The starting design is a 116-residue nanobody directed at EsaB, a type VII secretion protein from Staphylococcus pettenkoferi. The structures and binding effects described here are inferred by computation, not observed. Numbering is sequential along each chain.

Target sequence: MINHKKVSIDFTNYGHDIYDLVIPLSITLKKLISLVIEDLELTIYILPNKAEILGKNILINENEYLSDTQIANGDIIKFI

Starting design: EVQLVESGGGLVQAGGSLRLSCAASGSISPDDAMGWYRQAPGKQRVVVASIRVLIFRIYSNSVKGRFTISRDNAKNTVYLQMNSLKPEDTAVYYCWLLNPSKNRYWGQGTQVTVSS

The predicted pose of the binder on its target:
């Protein structure tokens, strides 16, 4: 069974907004980034390859599966 | 070739609800992403929501907690349930589809007008 989380993603370092997502955890951060950019038609000149879970001092690199992280419902995931 | 037909727009009082529908036909796949844009008078088109077949949904912050996107794969139809409507939600709403080959299609739009 695929588990999912309700999170916010913060693209403000890349000139975009904060978005609310319902995401599966069985994907990598890199895959998540590509799907968000594609679905929202975001213009990004340099792709993010890291994110921080705000308030938890946790970094997530692009090749990590989200299921291997401490992501929880309500987390804000900020791309650095 | 994909064709998208929106319906369900109209005039509604603030605080009210509307449900938009978008029926897709032609070369449709369960792997297609679908979603909604909106365009208010004098403003740029913005994404409102998207959905993929797996539980993967994206919402703009401006509609947080008020709008819900859903999809009926048997009918090739995507829905946008809009609750707690505000005058700021007044816009033409466009359904869109993105296939795995990265071709994007959209319909002619449906007007939503929210009165005070």
């Amino acid at each position: 069974m695929i588990n999912h989380k309700k999170v916010s993603i913060d693209f403000t370092n890349y000139g975009h907004d904060i978005y609310d997502l319902v995401i599966p955890l069985s994907i990598t951060l890199k895959k998540l980034i590509s799907l968000v950019i594609e679905d929202l038609e975001l213009t990004i000149y340099i792709l993010p390859n890291k994110a921080e879970i705000l308030g938890k001092n946790i970094l997530i690199n692009e090749n990590e599966y989200l299921s291997d992280t401490q992501i929880a419902n309500g987390d804000i995931i900020k791309f650095i | 070739e994909v064709q998208l037909v929106e319906s369900g727009g109209g005039l509604v009082q603030a605080g009210g609800s509307l449900r938009l529908s978008c029926a897709a036909s032609g070369s449709i796949s369960p792997d297609d992403a679908m979603g909604w844009y909106r365009q208010a008078p004098g403003k740029q088109r913005v994404v409102v929501a998207s959905i993929r077949v797996l539980i993967f949904r994206i919402y703009s912050n401006s509609v947080k907690g008020r709008f819900t996107i859903s999809r009926d794969n048997a009918k090739n139809t995507v829905y946008l349930q809009m609750n707690s409507l505000k005058p700021e939600d007044t816009a033409v709403y466009y359904c869109w589809l993105l296939n795995p080959s990265k071709n994007r299609y959209w319909g002619q739009g449906t007007q939503v007008t929210v009165s005070s």

The binder's CDR2 runs alongside a target strand, with Arg57 and Tyr59 making backbone hydrogen bonds to target Val22 and Asp20. Binder Phe56 and Ile58 cover hydrophobic residues of that strand and an adjacent helix. Binder Arg45, Arg52, Lys102 and Arg104 form salt bridges with an acidic stretch at the helix end, comprising target Glu38, Asp39 and Glu41.

## Trial 1: S50K, L54I, I55Q

Binder Ser50 hydrogen-bonds to target Asp39, Leu54 has no stable contact, and Ile55 grazes target Val22 to Pro24. In this model, the mutations appear to leave the binder far worse at binding. No reliable complex emerges. Lysine may crowd Asp39 despite its complementary charge, but the effects are not separated.

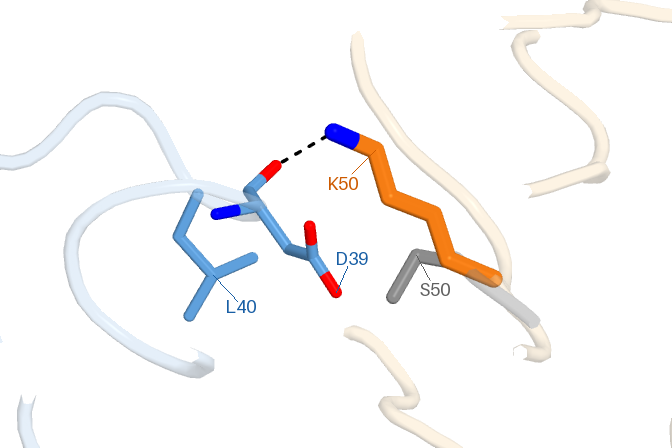
S50K near target Asp39 and Leu40, with the old side chain gray, the new one orange and target residues blue. The close-ups each come from a single predicted structure, whose polar contacts are dashed; the text follows the consensus of the predictions, so the two can differ.

## Trial 2: S50L, R57Y, R104G

Besides Ser50, this trial replaces binder Arg57, which rests against target Val22, and Arg104, which binds the Glu38 backbone and Glu41 side chain. The target is predicted to find this a much looser partner. The placement is uncertain, though glycine necessarily forfeits the Arg104 salt bridge.

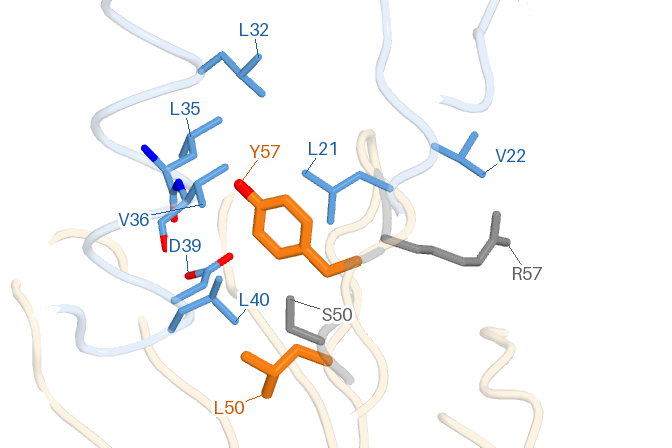
R57Y and S50L, with target residues including Val22 and Asp39.

## Trial 3: L98N, R104Y

Binder Leu98 lies against target Glu38, and Arg104 pairs with Glu41. With both mutations installed, the binder is expected to prove markedly inferior. No dependable pose results. Losing nonpolar packing and a positive charge beside the acidic stretch could both contribute.

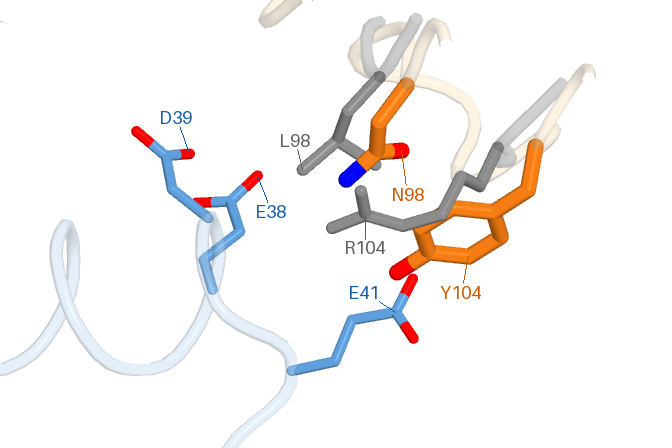
R104Y and L98N beside target Glu38, Asp39 and Glu41.

## Trial 4: S50P

This mutation alone removes the binder hydroxyl that bonds to target Asp39. Predicted engagement fades sharply, and the complex cannot be placed reliably. Proline lacks a backbone NH and may distort the strand leading into CDR2.

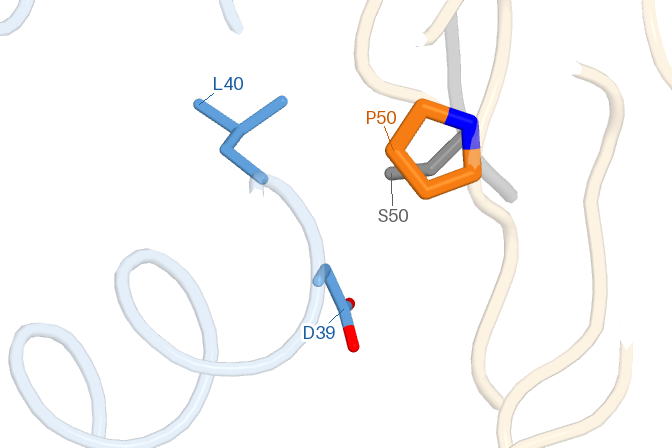
S50P beside target Asp39 and Leu40.

## Trial 5: P30D, R57Q

Binder Pro30 has no stable target contact, while Arg57 meets target Val22 through both packing and a backbone bond. The computed annotation is strongly affinity-enhancing, and the variant becomes the working design.

Gln57 keeps the backbone bond without the packing, and Asp30 stays off the interface. Binder Arg52 gains packing on target Asp39, Phe56 trades target Pro24 for Val36, and Asn61 bonds to target Asp20. Ser50 loses its Asp39 bond, which therefore seems dispensable. The binder may be better seated, but neither mutation can be credited alone.

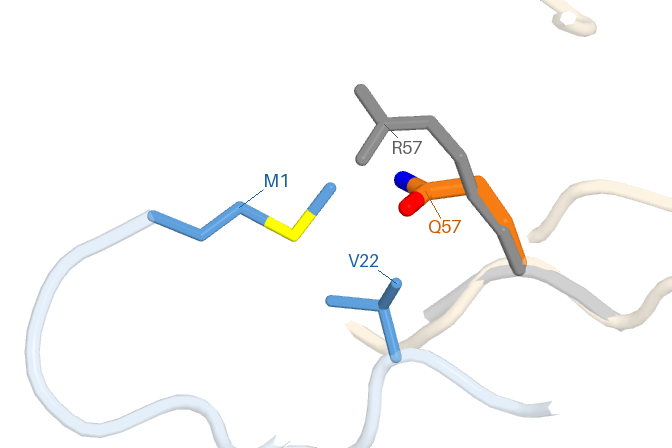
R57Q near target Met1 and Val22.

## Trial 6: Q57H

Binder Gln57 holds target Val22 through its backbone. In this model, histidine appears to leave the binder worse at binding, so glutamine stays. The backbone bond persists, and the contacts do not explain the decline.

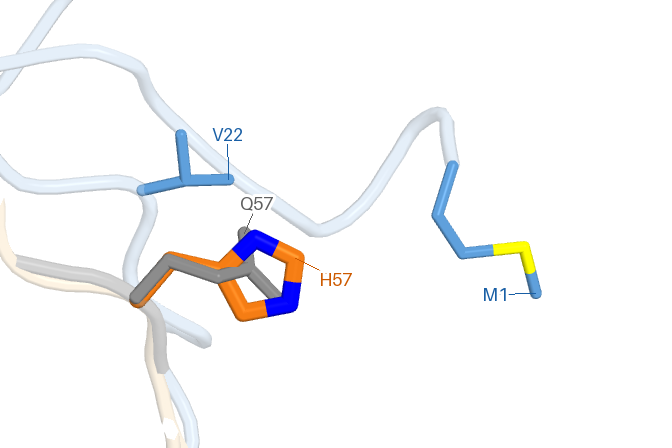
Q57H near target Met1 and Val22.

## Trial 7: Y59T

Binder Tyr59 pairs its backbone with that of target Asp20. With threonine there, the target is predicted to find a much looser partner. The pairing survives, but binder Asn61 exchanges its Asp20 bond for a backbone bond to target Ile18, and Ser50 returns to Asp39. The aromatic ring may help set how the strands lie together.

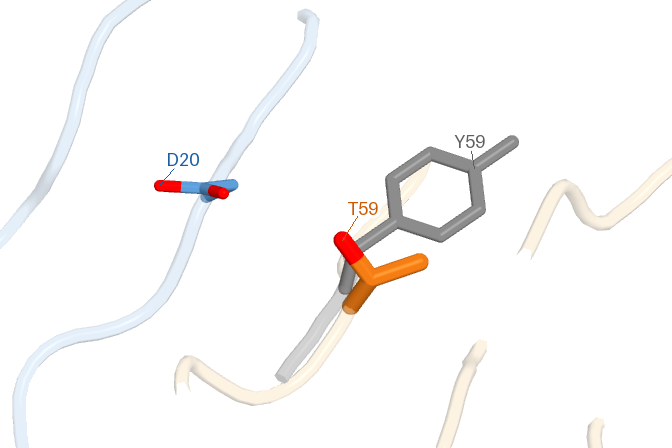
Y59T beside target Asp20.

## Trial 8: A33R, I55V, Y59Q

Binder Ala33 grazes target Asp39, Ile55 has a backbone hydrogen bond with target His4, and Tyr59 pairs with Asp20. With these mutations, the binder is expected to prove greatly inferior. No credible pose is found. Removing Tyr59 echoes trial 7, although the other changes may matter too.

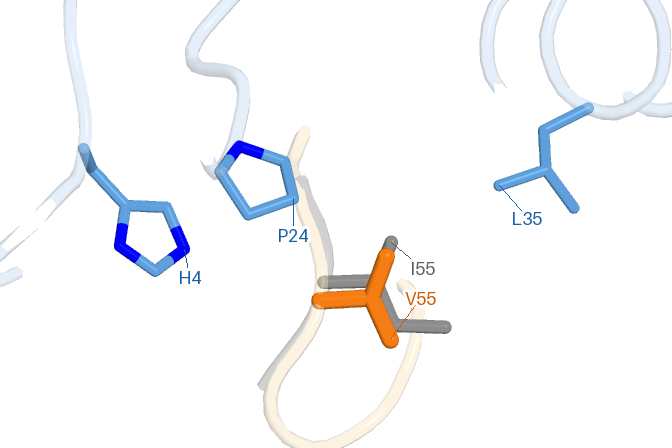
I55V with target His4, Pro24 and Leu35.

## Trial 9: L54P

Binder Leu54 sits in CDR2 without a stable target contact. The variant's predicted engagement intensifies greatly, and it becomes the working design.

Pro54 makes no stable contact either, but its neighbour Ile55 now packs against target Ile2 and His4, and binder Tyr37 against target Glu41. The Phe56 contact with Val36 and the Asn61 bond to Asp20 lapse. Because proline restricts backbone rotation, it may hold the loop in a shape suited to the target.

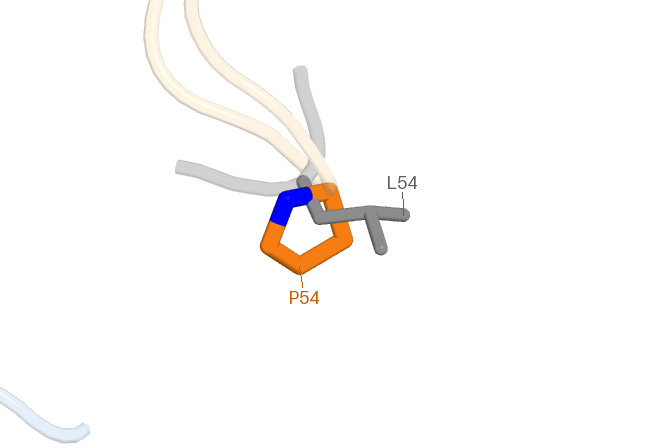
L54P, with no target residue near enough to draw.

## Trial 10: P100A

Binder Pro100, in CDR3, has no persistent target contact. The computed annotation is roughly affinity-neutral, and proline is retained. Alanine also stays clear of the target, suggesting that this proline's rigidity matters little.

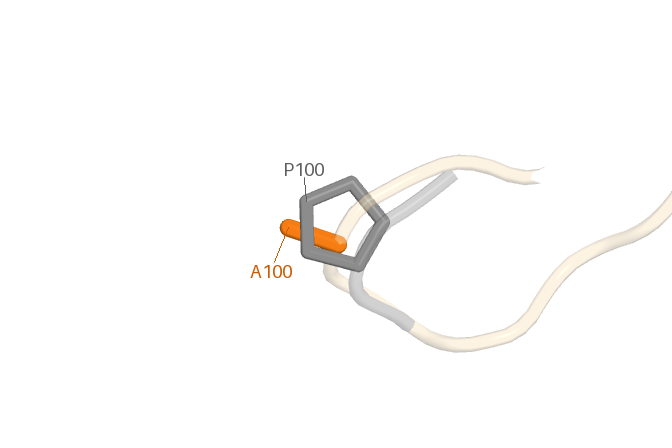
P100A, with no target residue near enough to draw.

## Trial 11: I55F, R104Y

Binder Ile55 touches target Ile2, His4 and Val22, while Arg104 bonds to the Glu38 and Asp39 backbones and pairs with Glu41. In this model, the mutations appear to leave the binder far worse at binding.

Phe55 keeps only His4, and Tyr104 merely rests against Glu41. Binder Tyr37 also loses Glu41, and Tyr59 stops packing on Asp20. Tyrosine cannot replace arginine's charged network, a plausible cause, though Phe55 may share responsibility.

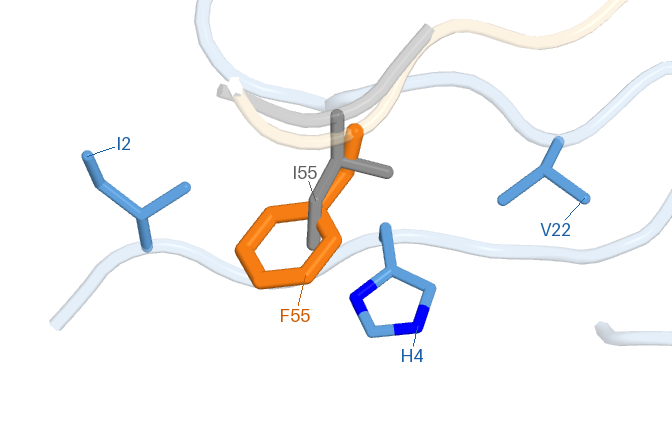
I55F with target Ile2, His4 and Val22.

## Trial 12: S50K

Binder Ser50 now only brushes target Asp39. With lysine introduced alone, the target is predicted to find a much looser partner. No reliable pose forms, suggesting too little room for a long side chain.

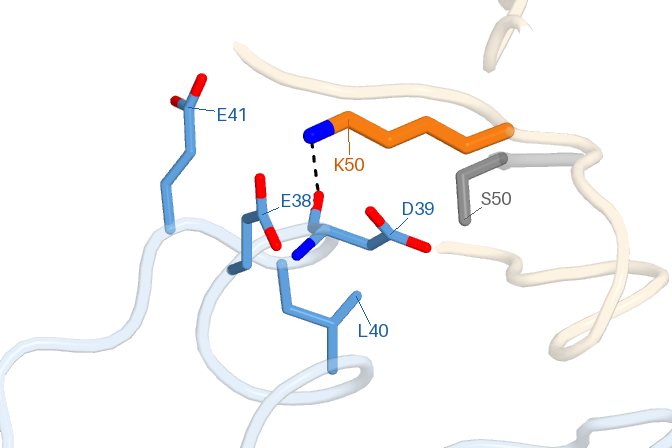
S50K beside target Glu38 to Glu41.

## Trial 13: S50R, I55V, L98W

Binder Ser50 lies near target Asp39, Ile55 against Ile2, His4 and Val22, and Leu98 against Glu38. With these mutations, the binder is expected to prove far inferior. Its placement is unresolved. Arginine and tryptophan might both crowd the helix end.

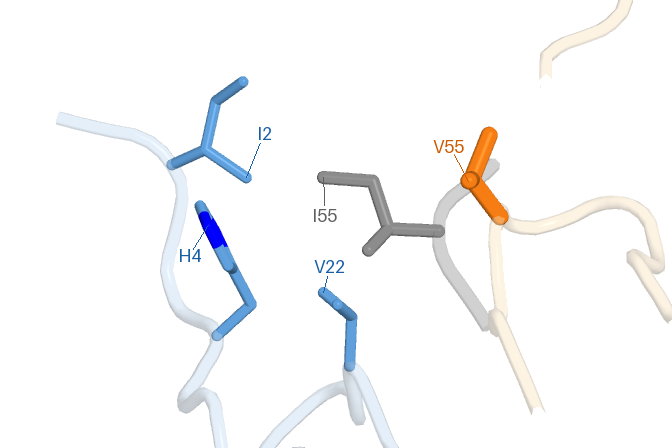
I55V, overlaid on the earlier design's pose, with target Ile2, His4 and Val22.

## Trial 14: D31I, V53S, I55T

Binder Asp31 and Val53 lack stable target contacts, whereas Ile55 touches target Ile2, His4 and Val22. Predicted engagement intensifies, and the variant becomes the working design.

Ile31 and Ser53 remain off the interface, while Thr55 packs against target His4 and Pro24. Binder Phe56 trades target Ile23 for Val36, Ile58 gains Tyr19, and Lys102 packs against Glu38, although Tyr37 loses packing on Glu41. CDR2 may fit more closely, but no single mutation is isolated.

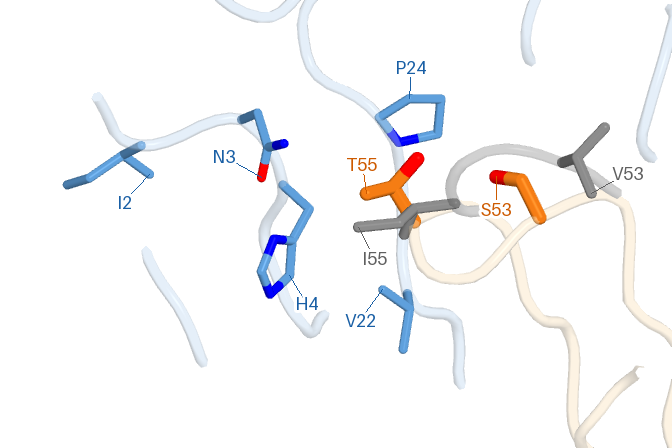
I55T and V53S, with target residues including His4, Val22 and Pro24.

## Trial 15: R52M, P54S, F56M

Binder Arg52 forms salt bridges with target Glu38 and Asp39, Pro54 grazes Val22, and Phe56 covers Pro24, Leu32, Leu35 and Val36. The computed annotation is strongly affinity-reducing.

Met52 preserves the packing but not the salt bridges. Met56 loses Leu35 and Val36 while gaining Ile23, Ser54 skims His4, and Thr55 loses its packing. Reduced charge pairing, helix coverage and loop rigidity could each contribute.

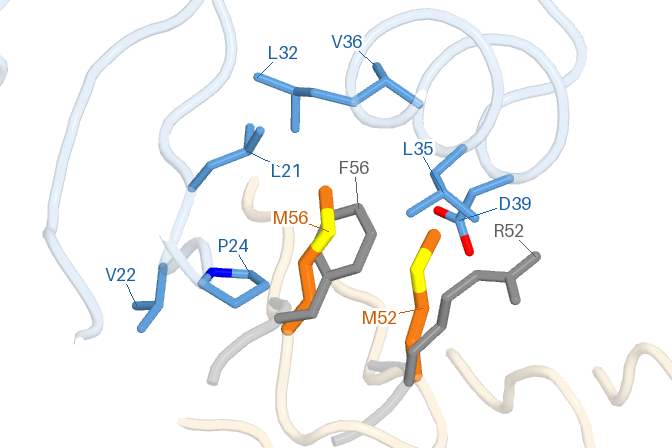
F56M and R52M, with target residues including Leu32, Leu35, Val36 and Asp39.

## Trial 16: R52K, T55H, F56V

Binder Arg52 pairs with target Glu38 and Asp39, Thr55 touches His4 and Pro24, and Phe56 covers the helix face. In this model, the mutations appear to leave the binder far worse at binding. No trustworthy pose emerges. Lysine keeps the charge but lacks arginine's broad hydrogen-bonding group, and valine may underfill the hydrophobic site.

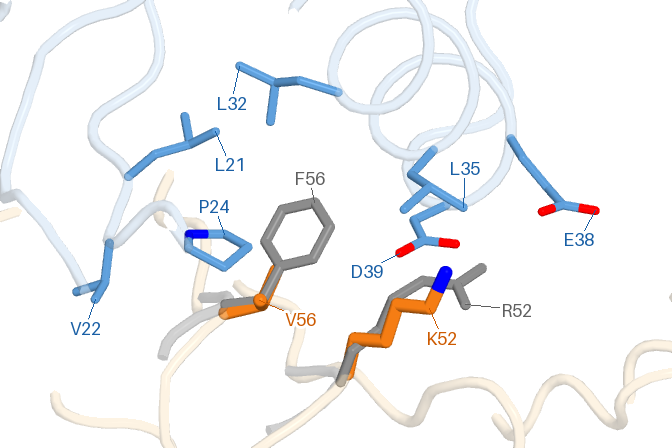
F56V and R52K, overlaid on the earlier design's pose, with target residues including Leu32, Leu35, Glu38 and Asp39.

## Trial 17: S50R

Binder Ser50 lightly touches target Asp39 and Leu40. With arginine there, the target is predicted to find a much looser partner. Arg50 packs against Asp39 and bonds to its backbone, and Ile58 also reaches it, but binder Trp96 and Arg104 lose their Asp39 contacts. The larger residue seems to displace better interactions.

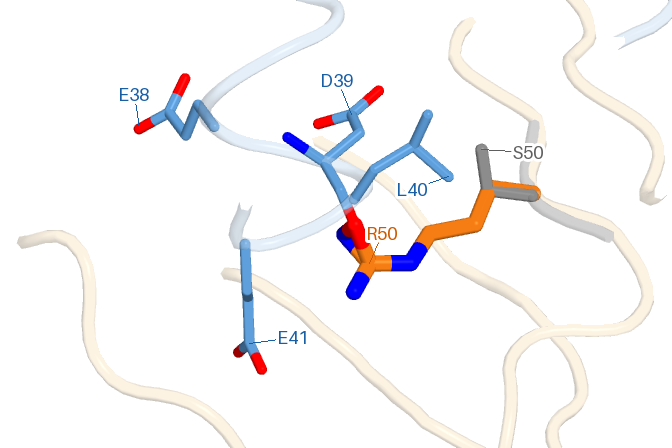
S50R beside target Glu38 to Glu41.

## Trial 18: I58L, R104P

Binder Ile58 nestles among target Tyr19, Leu21, Val36 and Leu40, and Arg104 holds the acidic stretch. With both mutations, the binder is expected to prove far inferior. No reliable complex forms. Proline removes arginine's charge and hydrogen-bond donors, so leucine's own effect remains unknown.

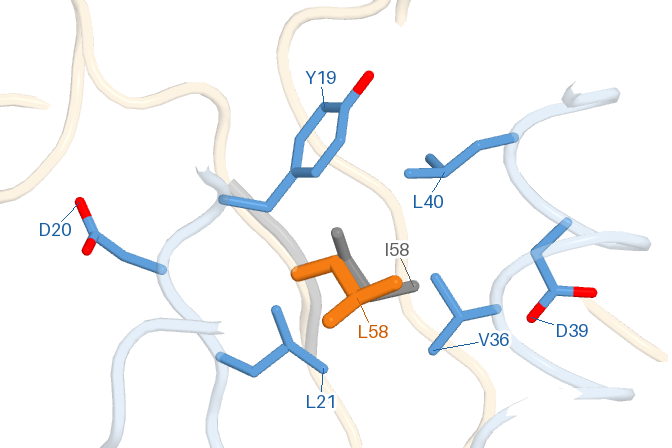
I58L, overlaid on the earlier design's pose, with target residues including Tyr19, Leu21, Val36 and Leu40.

## The final design and the target's preferences

The best design comes from trial 14 and carries P30D, D31I, V53S, L54P, I55T and R57Q. It is predicted to bind far better than the start, with a confidently modelled interface.

Final design: EVQLVESGGGLVQAGGSLRLSCAASGSISDIDAMGWYRQAPGKQRVVVASIRSPTFQIYSNSVKGRFTISRDNAKNTVYLQMNSLKPEDTAVYYCWLLNPSKNRYWGQGTQVTVSS

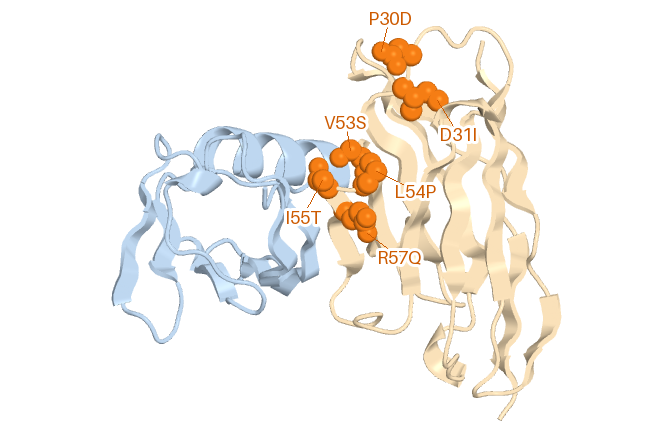
The final complex, with the target pale blue, the binder pale orange and side chains differing from the start as orange spheres.

The predictions favor a CDR2 that pairs with the target strand at Val22 and Asp20. Side chains matter there too, with glutamine preferred over histidine at binder position 57 and tyrosine over threonine at 59. Proline at 54 helps, probably by shaping the loop, and compact Thr55 fits beside target His4 and Pro24. Hydrophobic Phe56 and Ile58 cover the surface between strand and helix, while Arg52, Lys102 and Arg104 complement target Glu38, Asp39 and Glu41, supported by Tyr37, Trp96 and Leu98.

The models argue against replacing binder Arg52, Phe56 or Arg104, although these were only changed alongside other residues. They most clearly disfavor replacing Ser50 with a long side chain or proline. Even beside an acidic patch, added positive charge appears to need room to fit.